# Side-chain substitutions in a minibinder against an Lrp/AsnC family regulator

The target was an Lrp/AsnC family transcriptional regulator from Alicyclobacillaceae.

Target sequence: MFDGLDGIDEVDLKIIKFLQEDGRMSYREIADQIGVAERTVRLRVSQLRSSGVLQIVGVVNPIKVGLKMIAAIQMAIAPEQLDSCIRTLNEMPEVRFVALTSGEYHLMVEVMSRSHEELGEFIQKRLNGIAGVQKTNVIMELKILKNQFRFVR

Starting binder sequence: PEKVKPIAKRDKETGIVDMDIYDENGVHKQHVLMPFDSKEEFLKFLKILLAGYEYTLEYEEVN

Computed backbone of the complex, before any changes:
Amino acid sequence: MFDGLDGIDEVDLKIIKFLQEDGRMSYREIADQIGVAERTVRLRVSQLRSSGVLQIVGVVNPIKVGLKMIAAIQMAIAPEQLDSCIRTLNEMPEVRFVALTSGEYHLMVEVMSRSHEELGEFIQKRLNGIAGVQKTNVIMELKILKNQFRFVR
Amino acid sequence: PEKVKPIAKRDKETGIVDMDIYDENGVHKQHVLMPFDSKEEFLKFLKILLAGYEYTLEYEEVN
């Protein structure tokens, strides 16, 4: 099902599989598992990162760092302001995720906050001030039951 | 100041508030689905969310 672009082959996919499980797995160990030279793995990882196919980052549990209020906010935006609204949202560190959606709403965003007070202030002061916002639907994510970043099997 | 009409129901067992906010023309502007430990906590949030608006909350506790 994964239909790779030009330049992504079976070796690349195997490397990605290992690194999405453990981003700090050594290139020597990956190479031994795949049966290629370590230099090949190093080159491929460099290419995957520079092309934007692969990012290696630490993932933080937001609740454990005090970001316990996770809100999913759907937004209906007037068409002429949609592009500027997206740019504004992308600059907000409180906003973790922005997606263009089908349906009566046009955007879905995730906002991370430490409290009801902080979330309310964000909505009132930051979101309500964006030109073109016609209506919003604010939903609290009560419990995250699955949150994985495994796309290649 | 601008007027809005918040209409909210809170489930006593879960604490979840289901609130709709309408403008003075009756147009729906916002929906909020969010838990609060108490009515007092909800009212504090509402005061922040609707700062600068004139409103009269329609509120009901349900189970």

All structures and binding effects described here are model predictions, and experiments might show something different.

1. The first substitution was Q30L, in the binder's third strand, where Gln30 hydrogen-bonded to the target's Thr136. Per the model, it probably left recognition of the target intact, and the starting design remained the parent. Leu30 packed against Thr136 instead. Threonine offers both a hydroxyl and a methyl group, so a nonpolar contact may have made up for the polar one.

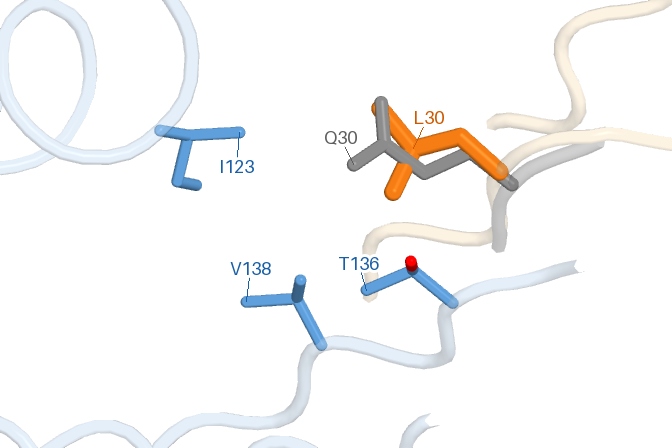
Q30L beside target Ile123, Thr136 and Val138, with the old side chain gray, the new one orange and target residues blue. Each close-up shows one of several predicted models, with close polar atoms joined by dashes; the text goes by what most predictions agree on, which may be fewer bonds.

2. H31I altered the next strand residue. His31 paired its backbone with the target's Thr136 and Val138, while its ring lay against Asn137 and hydrogen-bonded to it. The variant was dropped, with weaker predicted binding. Ile31 preserved the pairing and packing but could not form the side-chain hydrogen bond, a likely cause of the decline. Elsewhere, binder His28 gained a contact with target Lys135, and binder Ala51 stopped packing on target Gln124.

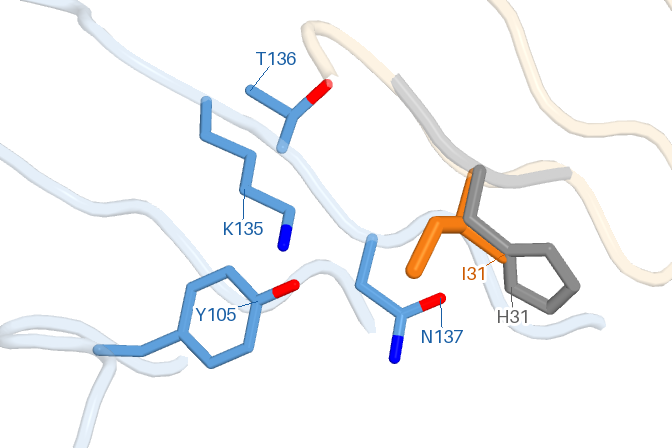
H31I with target Tyr105, Lys135, Thr136 and Asn137.

3. Q30R/E41N changed both Gln30, the partner of target Thr136, and Glu41, a residue of the binder's first helix that grazed target His116. Versus the parent, this variant was probably the weaker binder, and it was set aside. Arg30 hydrogen-bonded to the target's Asn128 and Thr136 and packed on Val138, while Asn41 made no lasting contact. Binder Lys29 and Ala51 lost their hydrogen bonds to target Gln134 and Gln124, respectively. Those losses may have outweighed the gains, but the two substitutions could not be judged separately.

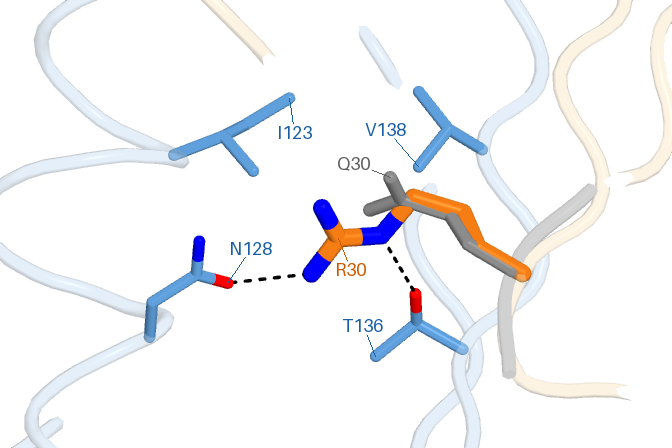
Q30R with target Ile123, Asn128, Thr136 and Val138.

4. I48H replaced a residue of the binder's helix that rested on the target's helical Glu117, Gly120 and Glu121. According to the model, it probably impaired recognition severely, and it was not retained. His48 touched the same three residues; binder Glu41 gained a hydrogen bond to target His116, and binder Ala51 lost its packing on Gln124. Glycine leaves a shallow patch on a helix, and an aliphatic side chain may have covered it better than a flat, polar ring.

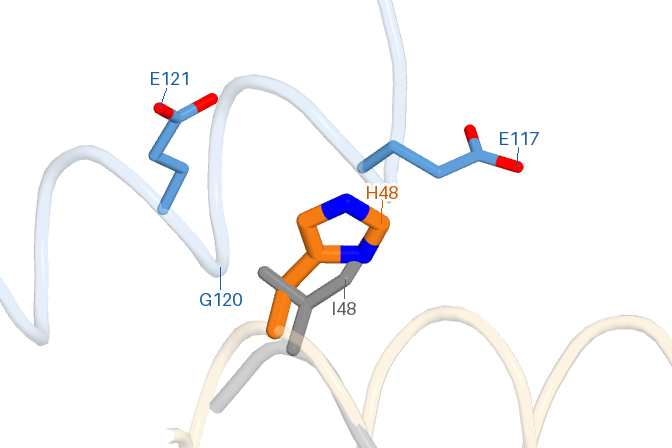
I48H with target Glu117, Gly120 and Glu121.

5. F36G/A51Y combined substitutions in the binder's strand and in a loop. Phe36 had packed on target His116, and Ala51 had lain against Gln124 and hydrogen-bonded to it through its backbone. The variant was discarded, as predicted binding was far weaker. No reliable bound arrangement emerged, so its contacts could not be read. Glycine may have removed packing and loosened the strand, or tyrosine may have crowded a site suited to alanine.

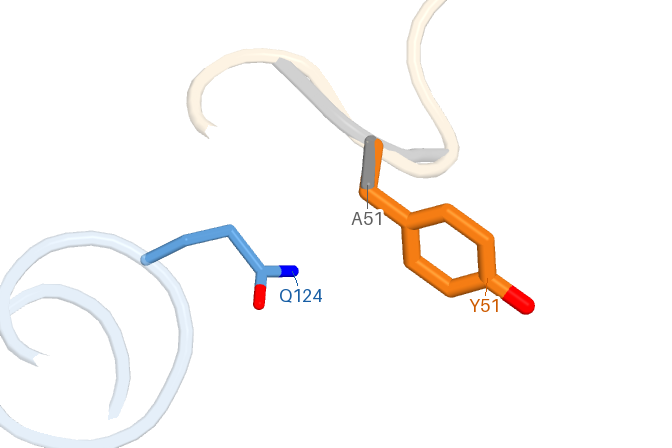
A51Y beside target Gln124, with the variant superimposed on the parent's pose.

6. H31K/M34S changed two strand residues: His31, which hydrogen-bonded to target Asn137, and Met34, which packed against His116, Leu119 and Met140. Against the parent, this was probably a much weaker binder, and it went no further. Lys31 kept the backbone pairing but lost the bond to Asn137. Ser34 hydrogen-bonded to His116 and still touched Met140, but no longer reached Leu119. Both the missing bond and the reduced hydrophobic cover may have contributed.

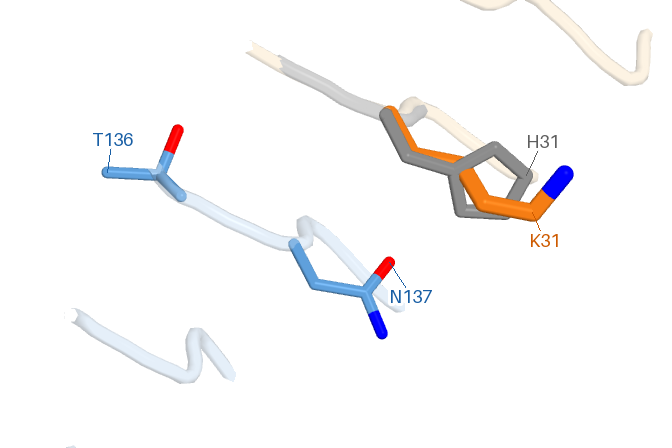
H31K with target Thr136 and Asn137.

7. E41T changed only Glu41, the binder's helical residue at the fringe of target His116. The model indicated that it probably impaired recognition, so the parent stood. Thr41 was just as marginal, and the contacts did not explain the result. Glutamate's reach and charge may have suited the histidine, or its greater helix propensity may have steadied the binder. Either would be compatible with the earlier variant carrying Asn41.

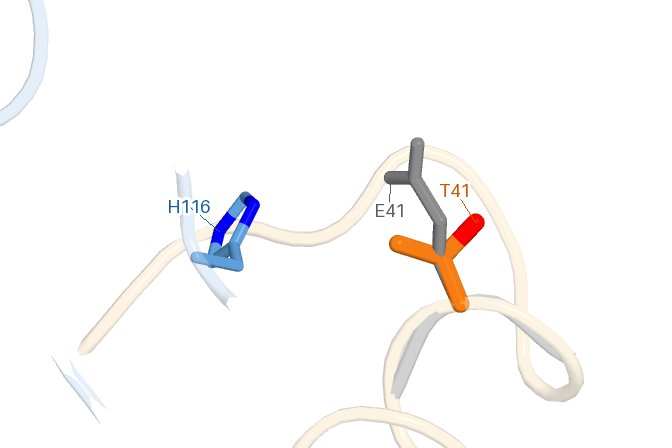
E41T with target His116.

8. F36M/F45T replaced two of the binder's aromatic residues. Phe36 in the strand packed on target His116, and Phe45 in the helix packed on His116 and Gly120. The variant was rejected, with much poorer predicted binding. The model could not place it on the target with confidence. Losing both rings may have undermined the packing around His116 or the binder's own fold, and neither substitution could be singled out.

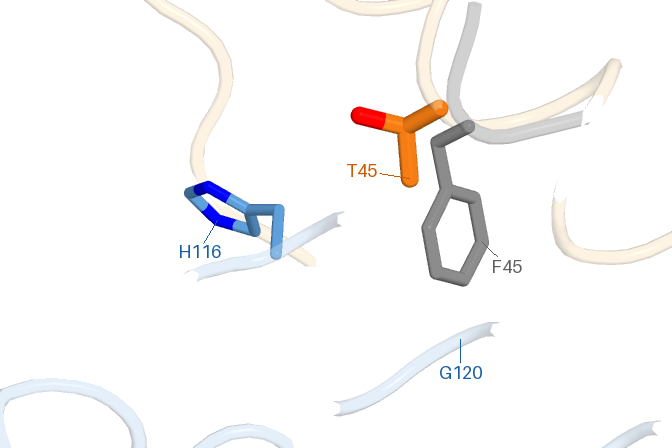
F45T with target His116 and Gly120.

9. K29F/V32Y introduced two aromatic residues into the binder's strand. Lys29 had paired its backbone with target Thr136 and hydrogen-bonded to the backbone of Gln134, while Val32 packed on Val138. Versus the parent, this variant was probably the stronger binder, and it became the new parent. Phe29 kept only the backbone pairing, and Tyr32 still packed on Val138. Binder Gln30 switched its hydrogen bond from Thr136 to Asn128, and binder Met34 lost contact with His116. The larger tyrosine may have covered the hydrophobic surface at Val138 more fully, although this variant alone could not apportion the credit.

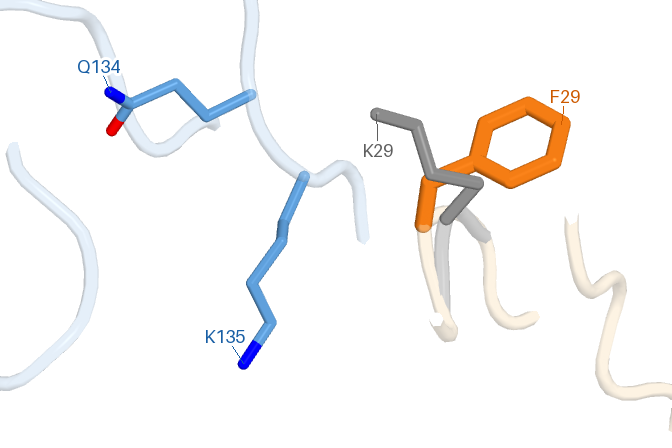
K29F with target Gln134 and Lys135.

10. K44H replaced a lysine in the binder's helix that only brushed target Glu117. Per the model, it probably impaired recognition, and Lys44 was kept. His44 made equally little contact, leaving no visible explanation. A positive lysine can attract a glutamate without close packing, and the mostly neutral histidine may have forfeited that attraction.

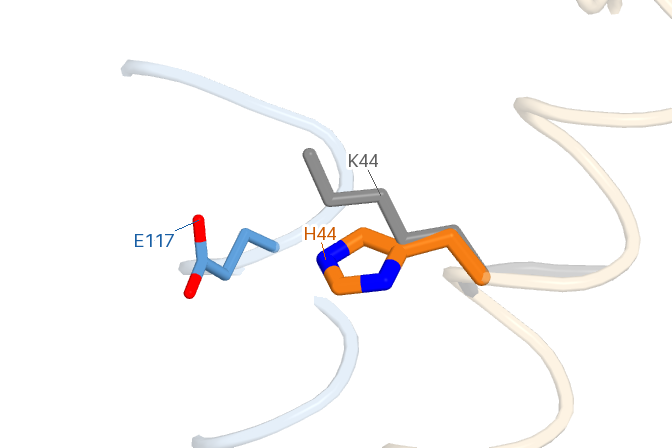
K44H with target Glu117.

11. Y32E put an acidic residue in place of the strand tyrosine that packed on target Val138. The variant was dropped, its predicted binding being far weaker. Glu32 still touched Val138, and binder Met34 regained its contact with His116. The loss of the ring, together with the cost of placing a carboxylate against a hydrophobic side chain, offered a plausible reason.

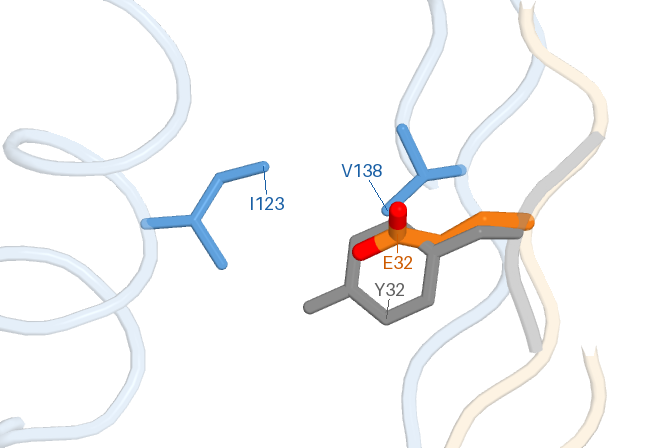
Y32E with target Ile123 and Val138.

12. Y32M replaced the same tyrosine, at target Val138, with a flexible nonpolar residue. Compared with the parent, it was probably a far weaker binder, so Tyr32 stayed. Met32 packed on Val138, binder Gln30 returned from Asn128 to Thr136, and binder Met34 again touched His116. Since an uncharged replacement also fared badly, charge alone was unlikely to explain the behavior of this position. The broad, rigid ring or its hydroxyl seemed to matter.

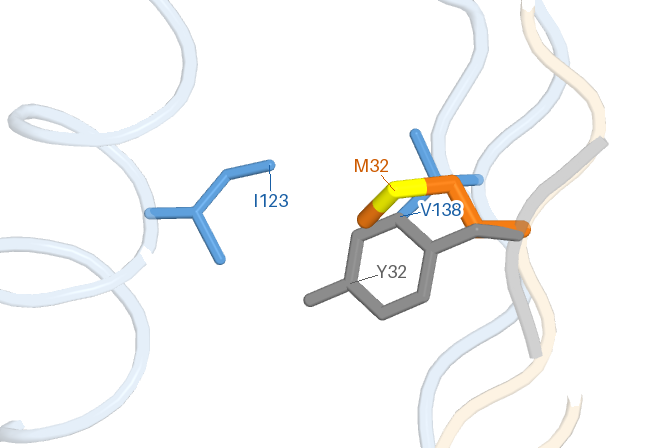
Y32M with target Ile123 and Val138.

13. Y32I/F45T altered both Tyr32, which lay on target Val138, and Phe45, which lay on His116 and Gly120. In the model, the pair probably impaired recognition greatly, and it was not carried forward. Ile32 maintained contact with Val138, while Thr45 touched His116 but no longer Gly120. Binder Gln30 and Met34 reverted as they had with Y32M. Smaller side chains may have left both patches poorly covered, although the share of each was unknown.

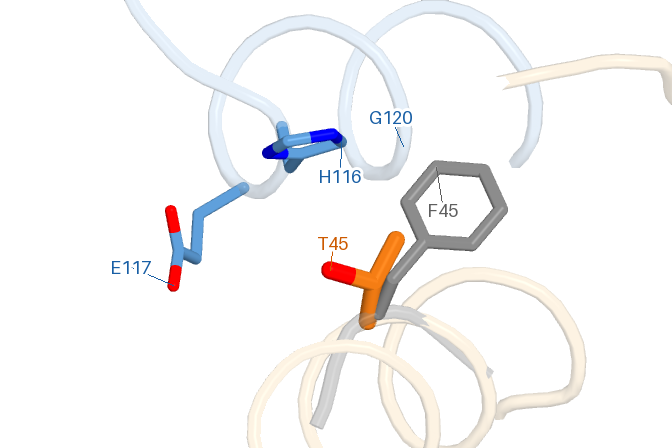
F45T with target His116, Glu117 and Gly120.

14. P35K replaced a proline in the binder's strand that packed on target Met140 and Leu142 and hydrogen-bonded through its backbone to His116. The variant was kept as the new parent, with stronger predicted binding. Lys35 preserved all these contacts, and binder Glu41 now packed against His116 and hydrogen-bonded to it. Lysine's methylene groups can lie along nonpolar residues, and removing the proline constraint may have let the neighboring structure settle around His116. The Glu41 bond was no guarantee of improvement, however, having also appeared with I48H.

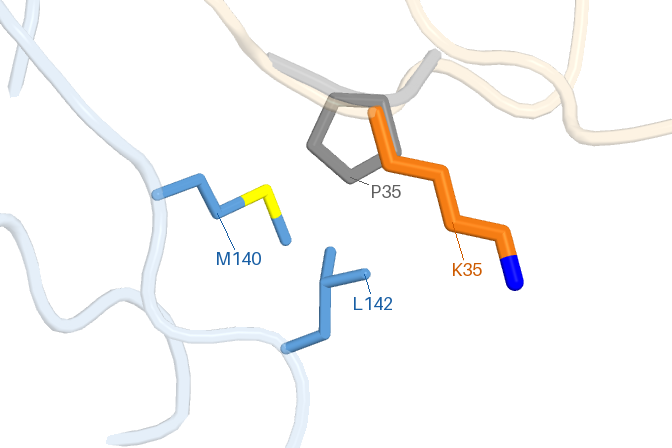
P35K with target Met140 and Leu142.

15. F36Y/A51S added a hydroxyl to each of two binder residues: Phe36, which packed on target His116, and Ala51, which packed on and hydrogen-bonded to Gln124. Relative to the parent, this was probably a much weaker binder, and it was set aside. Tyr36 still lay against His116, while Ser51 kept the backbone hydrogen bond but lost the packing. Neither hydroxyl gained a partner on the target, so either may have been costly to desolvate.

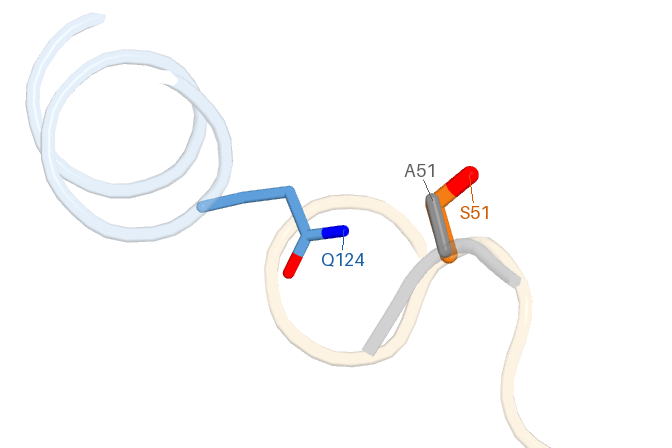
A51S with target Gln124.

16. F29H exchanged one ring for another at a strand position held to target Thr136 by backbone pairing. Per the model, it probably left recognition intact, and the parent was unchanged. His29 kept the pairing and added a hydrogen bond to the backbone of Gln134, while binder Gln30 lost its bond to Asn128. These changes may have offset each other. Phenylalanine thus appeared dispensable, which pointed to Tyr32 as the likelier source of the gain from K29F/V32Y.

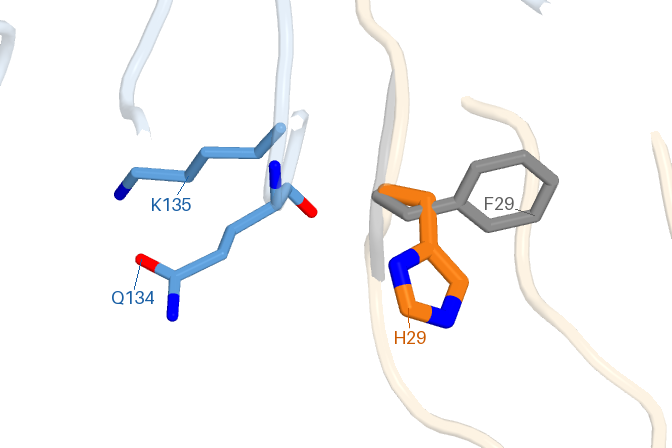
F29H with target Gln134 and Lys135.

17. F29E/L49N changed Phe29, paired with target Thr136, and Leu49, a residue of the binder's helix that packed on Ile123. The variant was discarded, with far weaker predicted binding. Glu29 kept the backbone pairing, but Asn49 only skimmed Gly120, Ile123 and Gln124. Binder Gln30 lost its bond to Asn128, and binder Met34 gained contact with Val138. Loss of the hydrophobic contact at Ile123 was a plausible cause, although the new charge at position 29 could also have contributed.

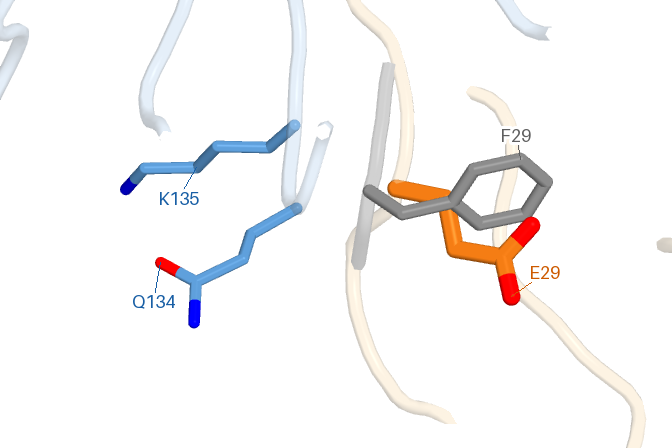
F29E with target Gln134 and Lys135.

The best design overall carried K29F/V32Y/P35K. It was predicted to bind better than the starting design, and its interface was modelled with confidence.

Final binder sequence: PEKVKPIAKRDKETGIVDMDIYDENGVHFQHYLMKFDSKEEFLKFLKILLAGYEYTLEYEEVN

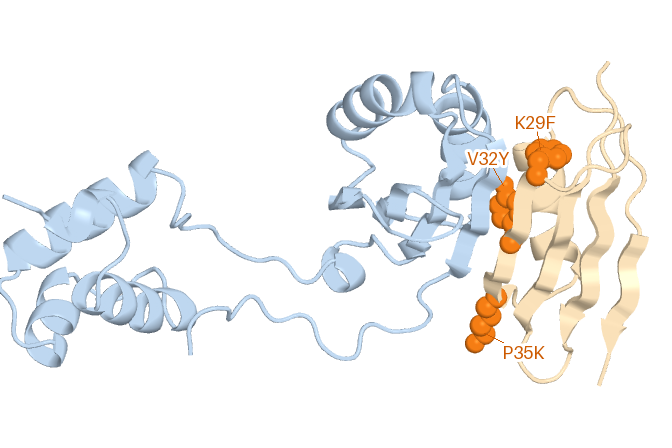
The final complex, with the target pale blue, the binder pale orange and the side chains that differ from the start shown as orange spheres.

The predictions favored a binder that paired a strand with the target's own, through backbone hydrogen bonds from binder positions 29, 31 and 33 to target Thr136, Val138 and Met140. Along this strand they favored histidine at 31 to hydrogen-bond with Asn137, tyrosine at 32 over Val138, and lysine rather than proline at 35, beside Met140 and Leu142. Positions 29 and 30 were more permissive, accepting phenylalanine or histidine and glutamine or leucine, respectively.

Against the target's helix, the favored binder surface was largely nonpolar: Met34 at Leu119, Phe36 and Phe45 at His116, Ile48 over Gly120, Leu49 at Ile123 and the small Ala51 at Gln124. Of these, only Ile48 was tested alone. At the rim, the model preferred binder Glu41 near target His116 and binder Lys44 near target Glu117. The changes to avoid, on these predictions, were removing the ring at 32, giving up the hydrogen bond at 31, neutralizing those rim charges, and putting smaller or more polar side chains into the nonpolar surface.